The target was a DUF4440 domain-containing protein from Cytophagales, possibly a single domain of the full protein. Its binding site consisted mainly of β-strands and adjoining loops, and the binder was a helical 64-residue minibinder. All structures and outcomes described here were computed, and none was measured experimentally.

Target sequence: MNRVPTLSWHYKANSDLMKYLFSFLCALTSVTAFAQADKTEEQILNLSKRKFDWLTGKNYDSMLVNFDSRLQFVHSNGWTETRQEIIDDLKSGKLNYQKITIHQATARVYAASAVVVGTGKFEGLNQGTPFALDLRYTEVYVRDGHRWKLASRHANRMP

Starting binder sequence: GEDETARNNAIIRAHLLEAKRRGVDDPGEPIAALQRRFGADTFVALFLAADPDLQNLVRDFMGI

Modelled complex:
């Protein structure tokens, strides 16, 4: 009555099967993580683009919903505004974005935060004086529950 | 005419260069002060007629 090799084969075969299943699960989780990162980057880039439409379109309700309450909006001259201060300046016409054309932008996602770097041409009126300038900008988004919100923006003039 | 425009441009240039040299707490205030001095419409006209170097100096103080 010889069953020892059969038991040994059963343990070895199960161990090999578990190694293959583990490798497959690791590969599967890696593919899904990569797909989720791409999806989140697209969501952030779309939010950044819509933000510019809210600025030109004076959509203050969308700004209140999608801008973090602790937002720092740093203008190209170093002047920093809160969420309410930028909304007030847009309402008064002190700052008037008339056309924003984005040349390029990229997003990098770091768990619960994301960074956008981009360039674009910004046209409008500043205290009634016209501007048409190329800006480079950095934007920081933070996740607040199931929503991403703009938490910081900083721009500088390009040559 | 042209002499008055040149004088006004010199005033704008001197004001902004001094603000840039000294530094300011509010980078938007130098433009606001010029607009109070000349009036907003006159300042816009002076800016639009200014040479490119003066226009760029003004733009350094715009918050966008």
């Amino acid at each position: 009555m010889n069953r020892v090799p059969t038991l040994s084969w059963h343990y070895k075969a199960n161990s090999d099967l578990m190694k293959y299943l583990f490798s497959f699960l690791c590969a599967l989780t890696s593919v899904t993580a990569f797909a989720q990162a791409d999806k989140t980057e697209e969501q952030i880039l779309n939010l950044s683009k819509r933000k510019f439409d809210w600025l030109t379109g004076k959509n203050y309700d969308s700004m209140l919903v999608n801008f973090d309450s602790r937002l720092q909006f740093v203008h190209s001259n170093g002047w920093t505004e809160t969420r309410q201060e930028i909304i007030d300046d847009l309402k008064s016409g002190k700052l008037n974005y008339q056309k924003i054309t984005i040349h390029q932008a990229t997003a990098r996602v770091y768990a619960a935060s994301a960074v956008v770097v981009g360039t674009g041409k910004f046209e409008g009126l500043n205290q009634g004086t016209p501007f048409a300038l190329d800006l480079r900008y950095t934007e920081v988004y933070v996740r607040d529950g199931h929503r991403w919100k703009l938490a910081s923006r900083h721009a500088n003039r390009m040559p | 005419g042209e002499d008055e425009t040149a004088r006004n441009n010199a005033i704008i240039r001197a004001h902004l260069l001094e603000a840039k040299r000294r530094g300011v707490d509010d980078p938007g205030e130098p433009i606001a002060a010029l607009q109070r001095r000349f009036g907003a419409d006159t300042f816009v006209a002076l800016f639009l007629a200014a040479d490119p170097d003066l226009q760029n100096l003004v733009r350094d103080f715009m918050g966008i």

Initially, the binder's C-terminal tail lay against target Ser76, Asn126, Phe131 and Leu133. Its fourth helix faced target Arg157, and its second and third helices met the target's Gln127–Pro130 stretch. Substitutions refer to the binder, and each variant was compared with its parent, the best design up to that point.

## Variant 1: R59L and G63K

R59L with G63K was predicted to destabilize the complex severely. Binder Arg59 had rested on target Leu133 and Arg157, and the Gly63 backbone had hydrogen-bonded to target Asn126. Leucine removed a like-charge pairing with Arg157, yet no reliable binding mode emerged, leaving the cause unresolved.

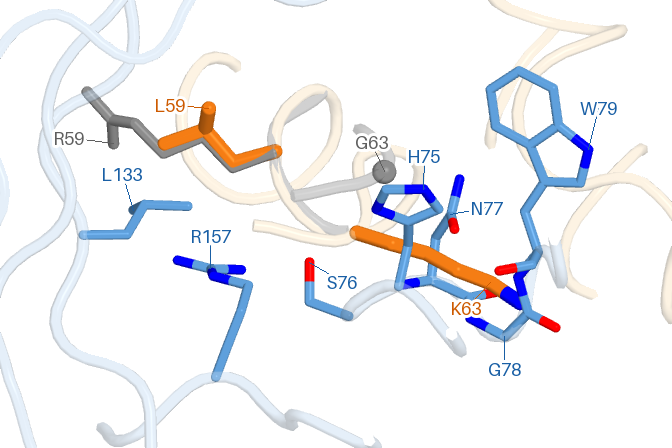
G63K and R59L overlaid on the parent's pose near target Ser76, Trp79, Leu133 and Arg157, with old side chains gray, new ones orange and target residues blue. Each close-up shows one of several predicted models, with close polar atoms joined by dashes; a bond that most other predictions lack is treated as absent in the text.

## Variant 2: F43Q and N56Q

The F43Q/N56Q variant ranked far lower and could not be placed with confidence. Binder Asn56 had hydrogen-bonded to target Arg157, whereas Phe43 only grazed target Thr129. The longer amide at 56 may have fitted poorly, or losing Phe43 may have loosened the binder's fold.

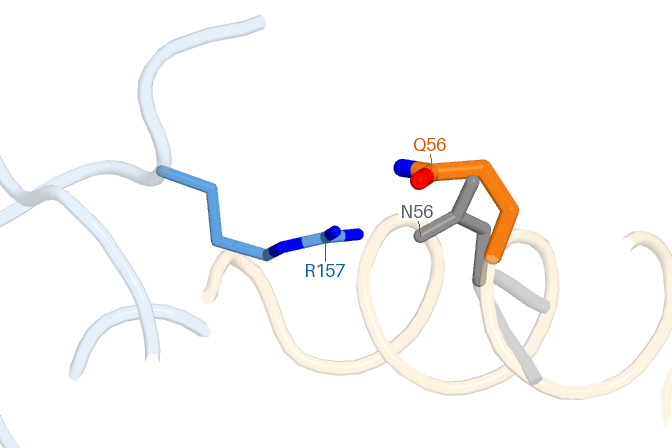
N56Q superimposed on the parent's pose, with target Arg157.

## Variant 3: L48E and I64T

L48E and I64T were together predicted to weaken binding. Binder Glu48 kept little of leucine's packing on target Pro130. Thr64 hydrogen-bonded to target His75, Ser76, Tyr97 and Arg153 but lost isoleucine's contact with Leu135, suggesting that polar bonds did not compensate for reduced nonpolar packing.

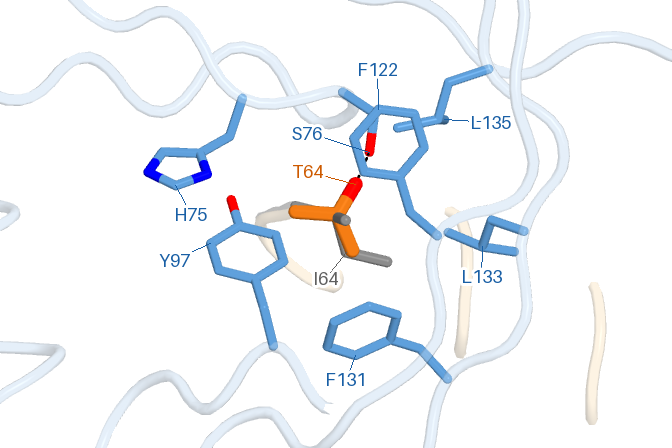
I64T among target His75, Ser76, Tyr97, Phe131, Leu133 and Leu135.

## Variant 4: I31H and I64V

With I31H and I64V, predicted affinity increased greatly. Binder Ile31 had only brushed target Gln127, whereas histidine packed against Asn126 and Gln127 and hydrogen-bonded to Thr129, a plausible match for this polar stretch. Binder Val64 retained the nonpolar contacts with target Phe131, Leu133 and Leu135, adding Phe122 and a backbone hydrogen bond to His75. The individual contributions were not separated, and both substitutions were carried forward.

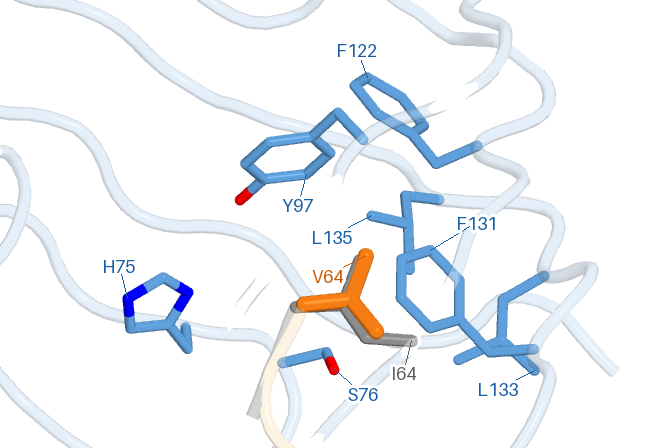
I64V beside target His75, Ser76, Phe122, Phe131, Leu133 and Leu135.

## Variant 5: F47T and N56Y

Combining F47T and N56Y was predicted to be very harmful, and no dependable pose was found. Threonine probably could not cover target Thr129 and Pro130 as binder Phe47 had, and tyrosine may have been too bulky to preserve Asn56's bonding to target Arg157.

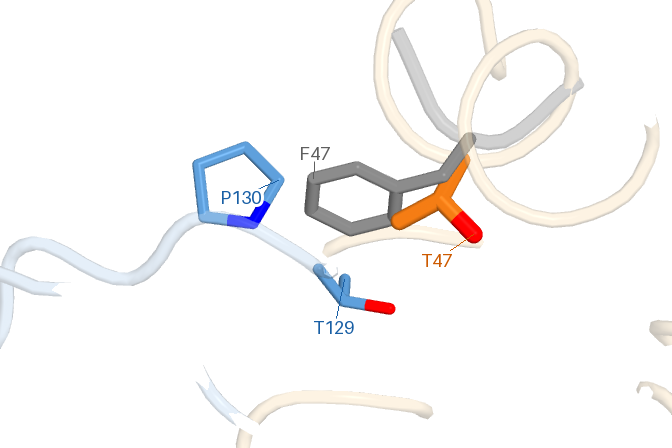
F47T laid onto the parent's pose beside target Thr129 and Pro130.

## Variant 6: H31D and L48M

Predicted affinity fell sharply with H31D and L48M, and the binder's position became uncertain. Aspartate lacked the ring that binder His31 had set against target Asn126 and Gln127. This seemed more disruptive than exchanging leucine for methionine beside target Pro130, although neither was tested alone.

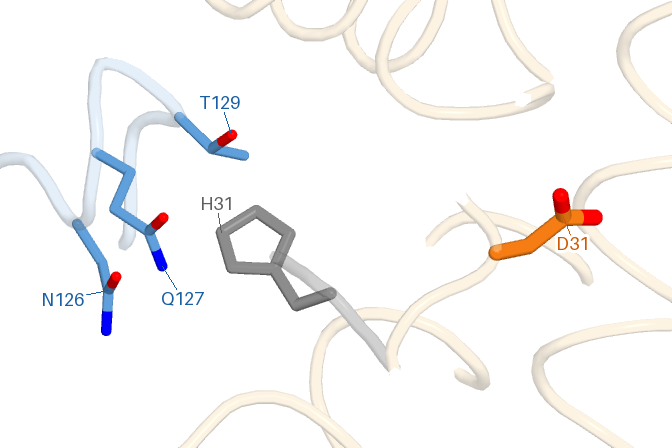
H31D modelled on the parent's pose near target Asn126, Gln127 and Thr129.

## Variant 7: P27A and F47K

The P27A/F47K pair ranked much lower and yielded no trustworthy complex. Binder Pro27 had lain against target Asn77, Gly78 and Trp79, and Phe47 against Thr129 and Pro130. A less rigid loop, or a charge in place of an aromatic ring, could have been responsible.

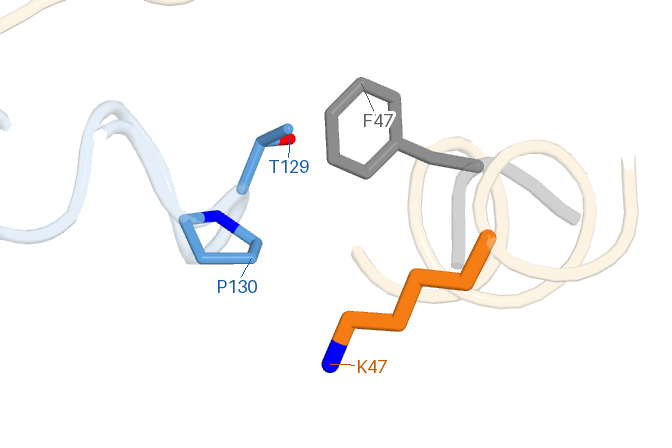
F47K overlaid on the parent's pose, with target Thr129 and Pro130.

## Variant 8: Q35M and R59P

Q35M with R59P was predicted to weaken binding drastically, leaving no credible pose. Methionine could not reproduce the hydrogen bonds from binder Gln35 to target Thr129 and the Gln127 backbone. Proline, replacing an arginine that touched target Leu133, may also have distorted the fourth helix.

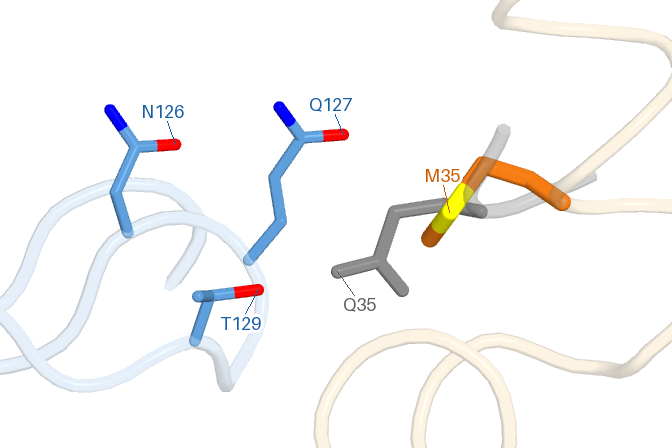
Q35M placed on the parent's pose next to target Asn126, Gln127 and Thr129.

## Variant 9: M62I and G63L

M62I and G63L were jointly predicted to be harmful. Binder Ile62 contacted target Asn77 and Asn126 but gave up methionine's packing on Thr129 and Phe131. Leu63 kept the backbone bond to target Asn126 and reached His75, Trp79 and Glu81, though a nonpolar side chain may have suited that acidic neighbor poorly.

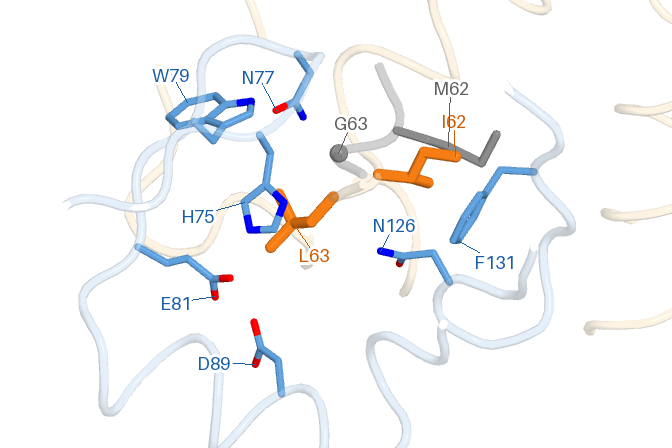
G63L and M62I with target His75, Trp79, Glu81, Asn126 and Phe131.

## Variant 10: F43L and M62F

The variant carrying F43L and M62F ranked far below the parent, with no well-defined binding mode. Binder Phe43 had made only marginal contact with target Thr129, while Met62 had packed on Thr129 and Phe131. A rigid ring at 62 may not have fitted where flexible methionine did.

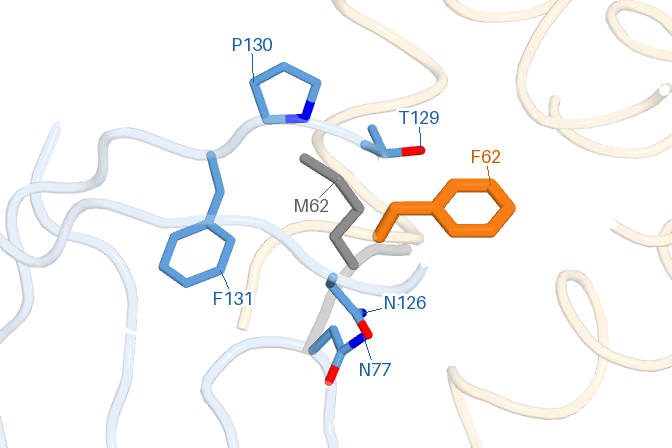
M62F near target Asn77, Asn126, Thr129, Pro130 and Phe131.

## Variant 11: H31T and L48Y

H31T plus L48Y was predicted to destabilize the complex markedly. Binder Thr31 made no persistent target contact, forfeiting histidine's interactions with Asn126, Gln127 and Thr129. Tyr48 still packed on target Pro130 as leucine had, so the shorter reach at 31 was the likelier cause.

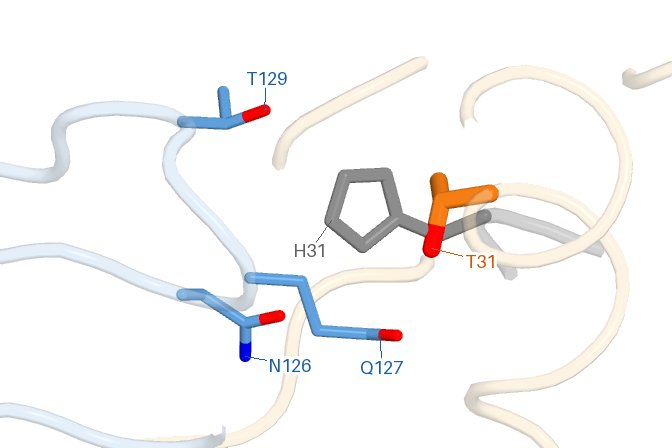
H31T facing target Asn126, Gln127 and Thr129.

## Variant 12: L48K and G63K

L48K with G63K was predicted to strengthen binding. Binder Lys63 kept glycine's backbone bond to target Asn126, lay along His75, Trp79 and Glu81, and formed salt bridges with Glu81 and Asp89. Lys48 largely lost leucine's contact with target Pro130, so charge pairing at 63 probably supplied the gain. This also cast suspicion on R59L in variant 1, although the parents differed. Both lysines were retained.

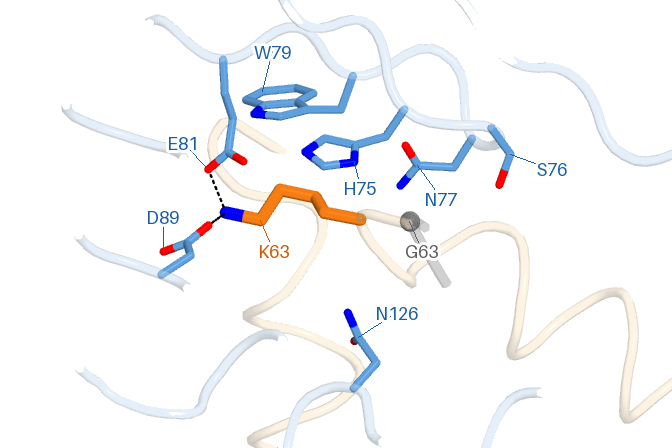
G63K alongside target His75, Trp79, Glu81, Asp89 and Asn126.

## Variant 13: N56S and M62Q

Predicted affinity decreased steeply with N56S and M62Q. Binder Ser56 still hydrogen-bonded to target Arg157. Gln62 exchanged methionine's packing on target Thr129 for a hydrogen bond to its backbone, and binder Lys63 no longer packed on target Glu81. These modest shifts did not fully explain so large a drop.

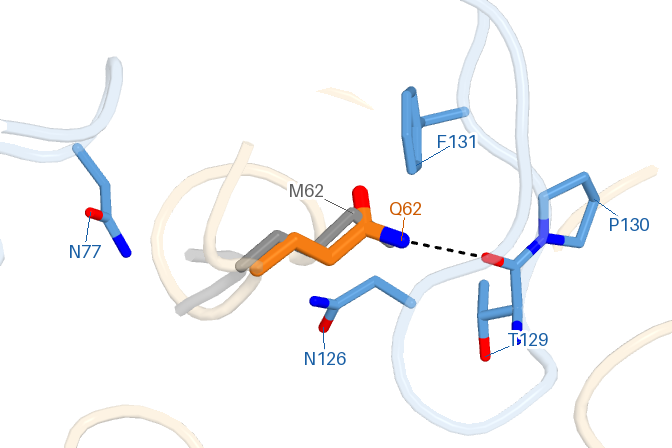
M62Q amid target Asn77, Asn126, Thr129, Pro130 and Phe131.

## Variant 14: I12M and R59Y

I12M and R59Y were predicted to be helpful in combination. Binder Arg59 had only skimmed the target in this parent, whereas Tyr59 packed on Phe131, Leu133 and Arg157, with a backbone hydrogen bond to Arg157. A neutral aromatic ring plausibly suited this nonpolar and cationic patch. Neither isoleucine nor methionine at 12 made lasting target contact, making tyrosine the probable contributor. Both substitutions passed into the new parent.

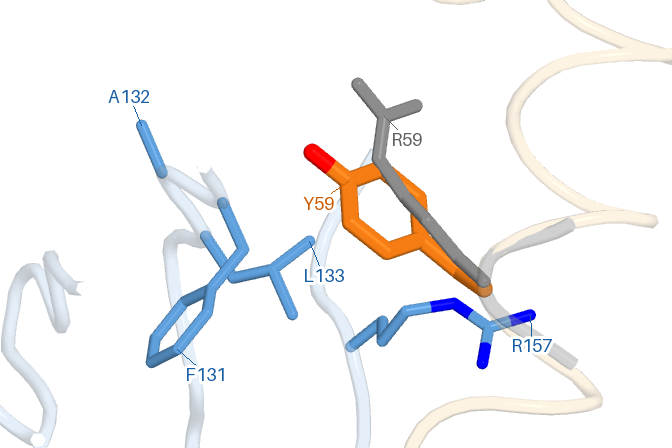
R59Y against target Phe131, Ala132, Leu133 and Arg157.

## Variant 15: Y59F and V64I

Y59F with V64I was predicted to be harmless but no improvement, and the parent was kept. Binder Phe59 still packed on target Leu133 and Arg157 but lost Phe131 and the backbone bond to Arg157. Ile64 preserved valine's packing and added backbone bonds to target Ser76 and Arg153. Both changes may have been tolerated, or their effects may have cancelled.

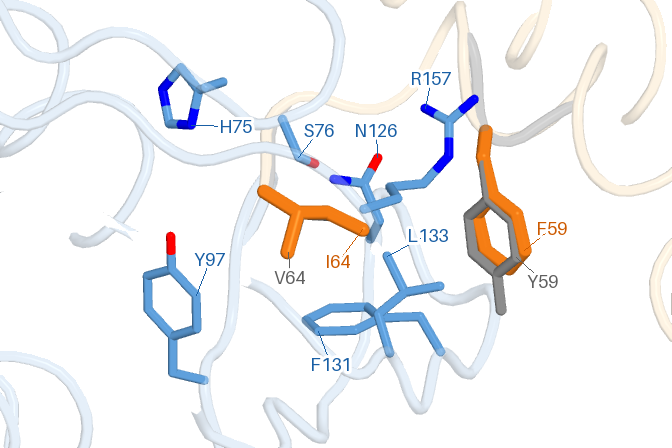
V64I and Y59F with target His75, Ser76, Phe131, Leu133 and Arg157.

## Variant 16: F43S and F61H

The F43S/F61H variant ranked lower. Binder His61 made a backbone hydrogen bond to target Asn77, which phenylalanine had scarcely touched, but Ser43 lost the packing on target Thr129. Binder His31 also stopped packing on target Gln127 and Thr129, hinting that the phenylalanines had helped hold the helices in place.

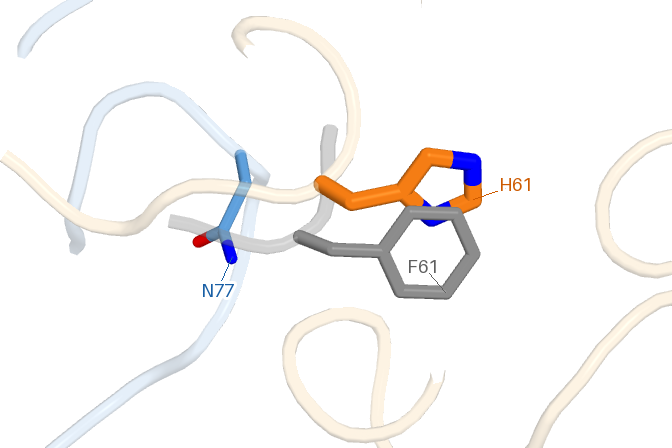
F61H next to target Asn77.

## Final design and target preferences

Variant 14 was the best design overall. It carried I12M, I31H, L48K, R59Y, G63K and I64V, ranked far above the starting binder and had a confidently predicted interface.

Final binder sequence: GEDETARNNAIMRAHLLEAKRRGVDDPGEPHAALQRRFGADTFVALFKAADPDLQNLVYDFMKV

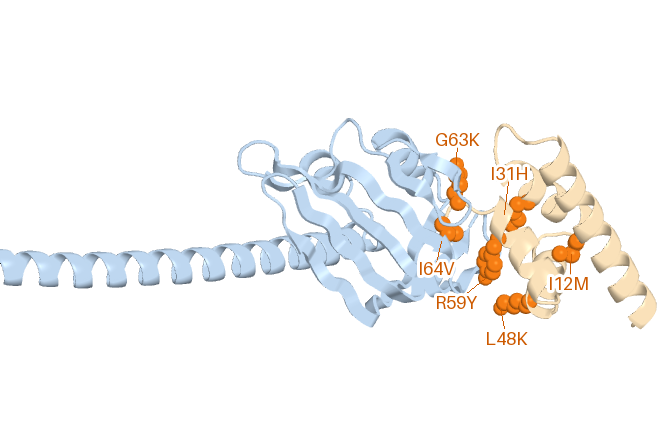
The final complex, with the target pale blue, the binder pale orange and side chains that differ from the start as orange spheres.

Because substitutions came in pairs, preferences at single positions remained inferences. The predictions favored a binder tail with flexible, nonpolar methionine at 62, lysine at 63 to pair with target Glu81 and Asp89, and valine or isoleucine at 64 against target Phe131 and Leu133. Around target Arg157, they favored an aromatic ring at binder position 59, flanked by Asn56 and the salt-bridging Asp60. The target's Gln127–Pro130 stretch was best matched by hydrogen-bonding His31 and Gln35 and by nonpolar Phe43, Val44 and Phe47, while binder Pro27 covered target Trp79.

The predictions argued against short polar residues at 31, leucine or proline at 59 and threonine at 64. Every variant that replaced binder Phe43, Phe47, Asn56 or Met62 also ranked lower, even when it gained hydrogen bonds.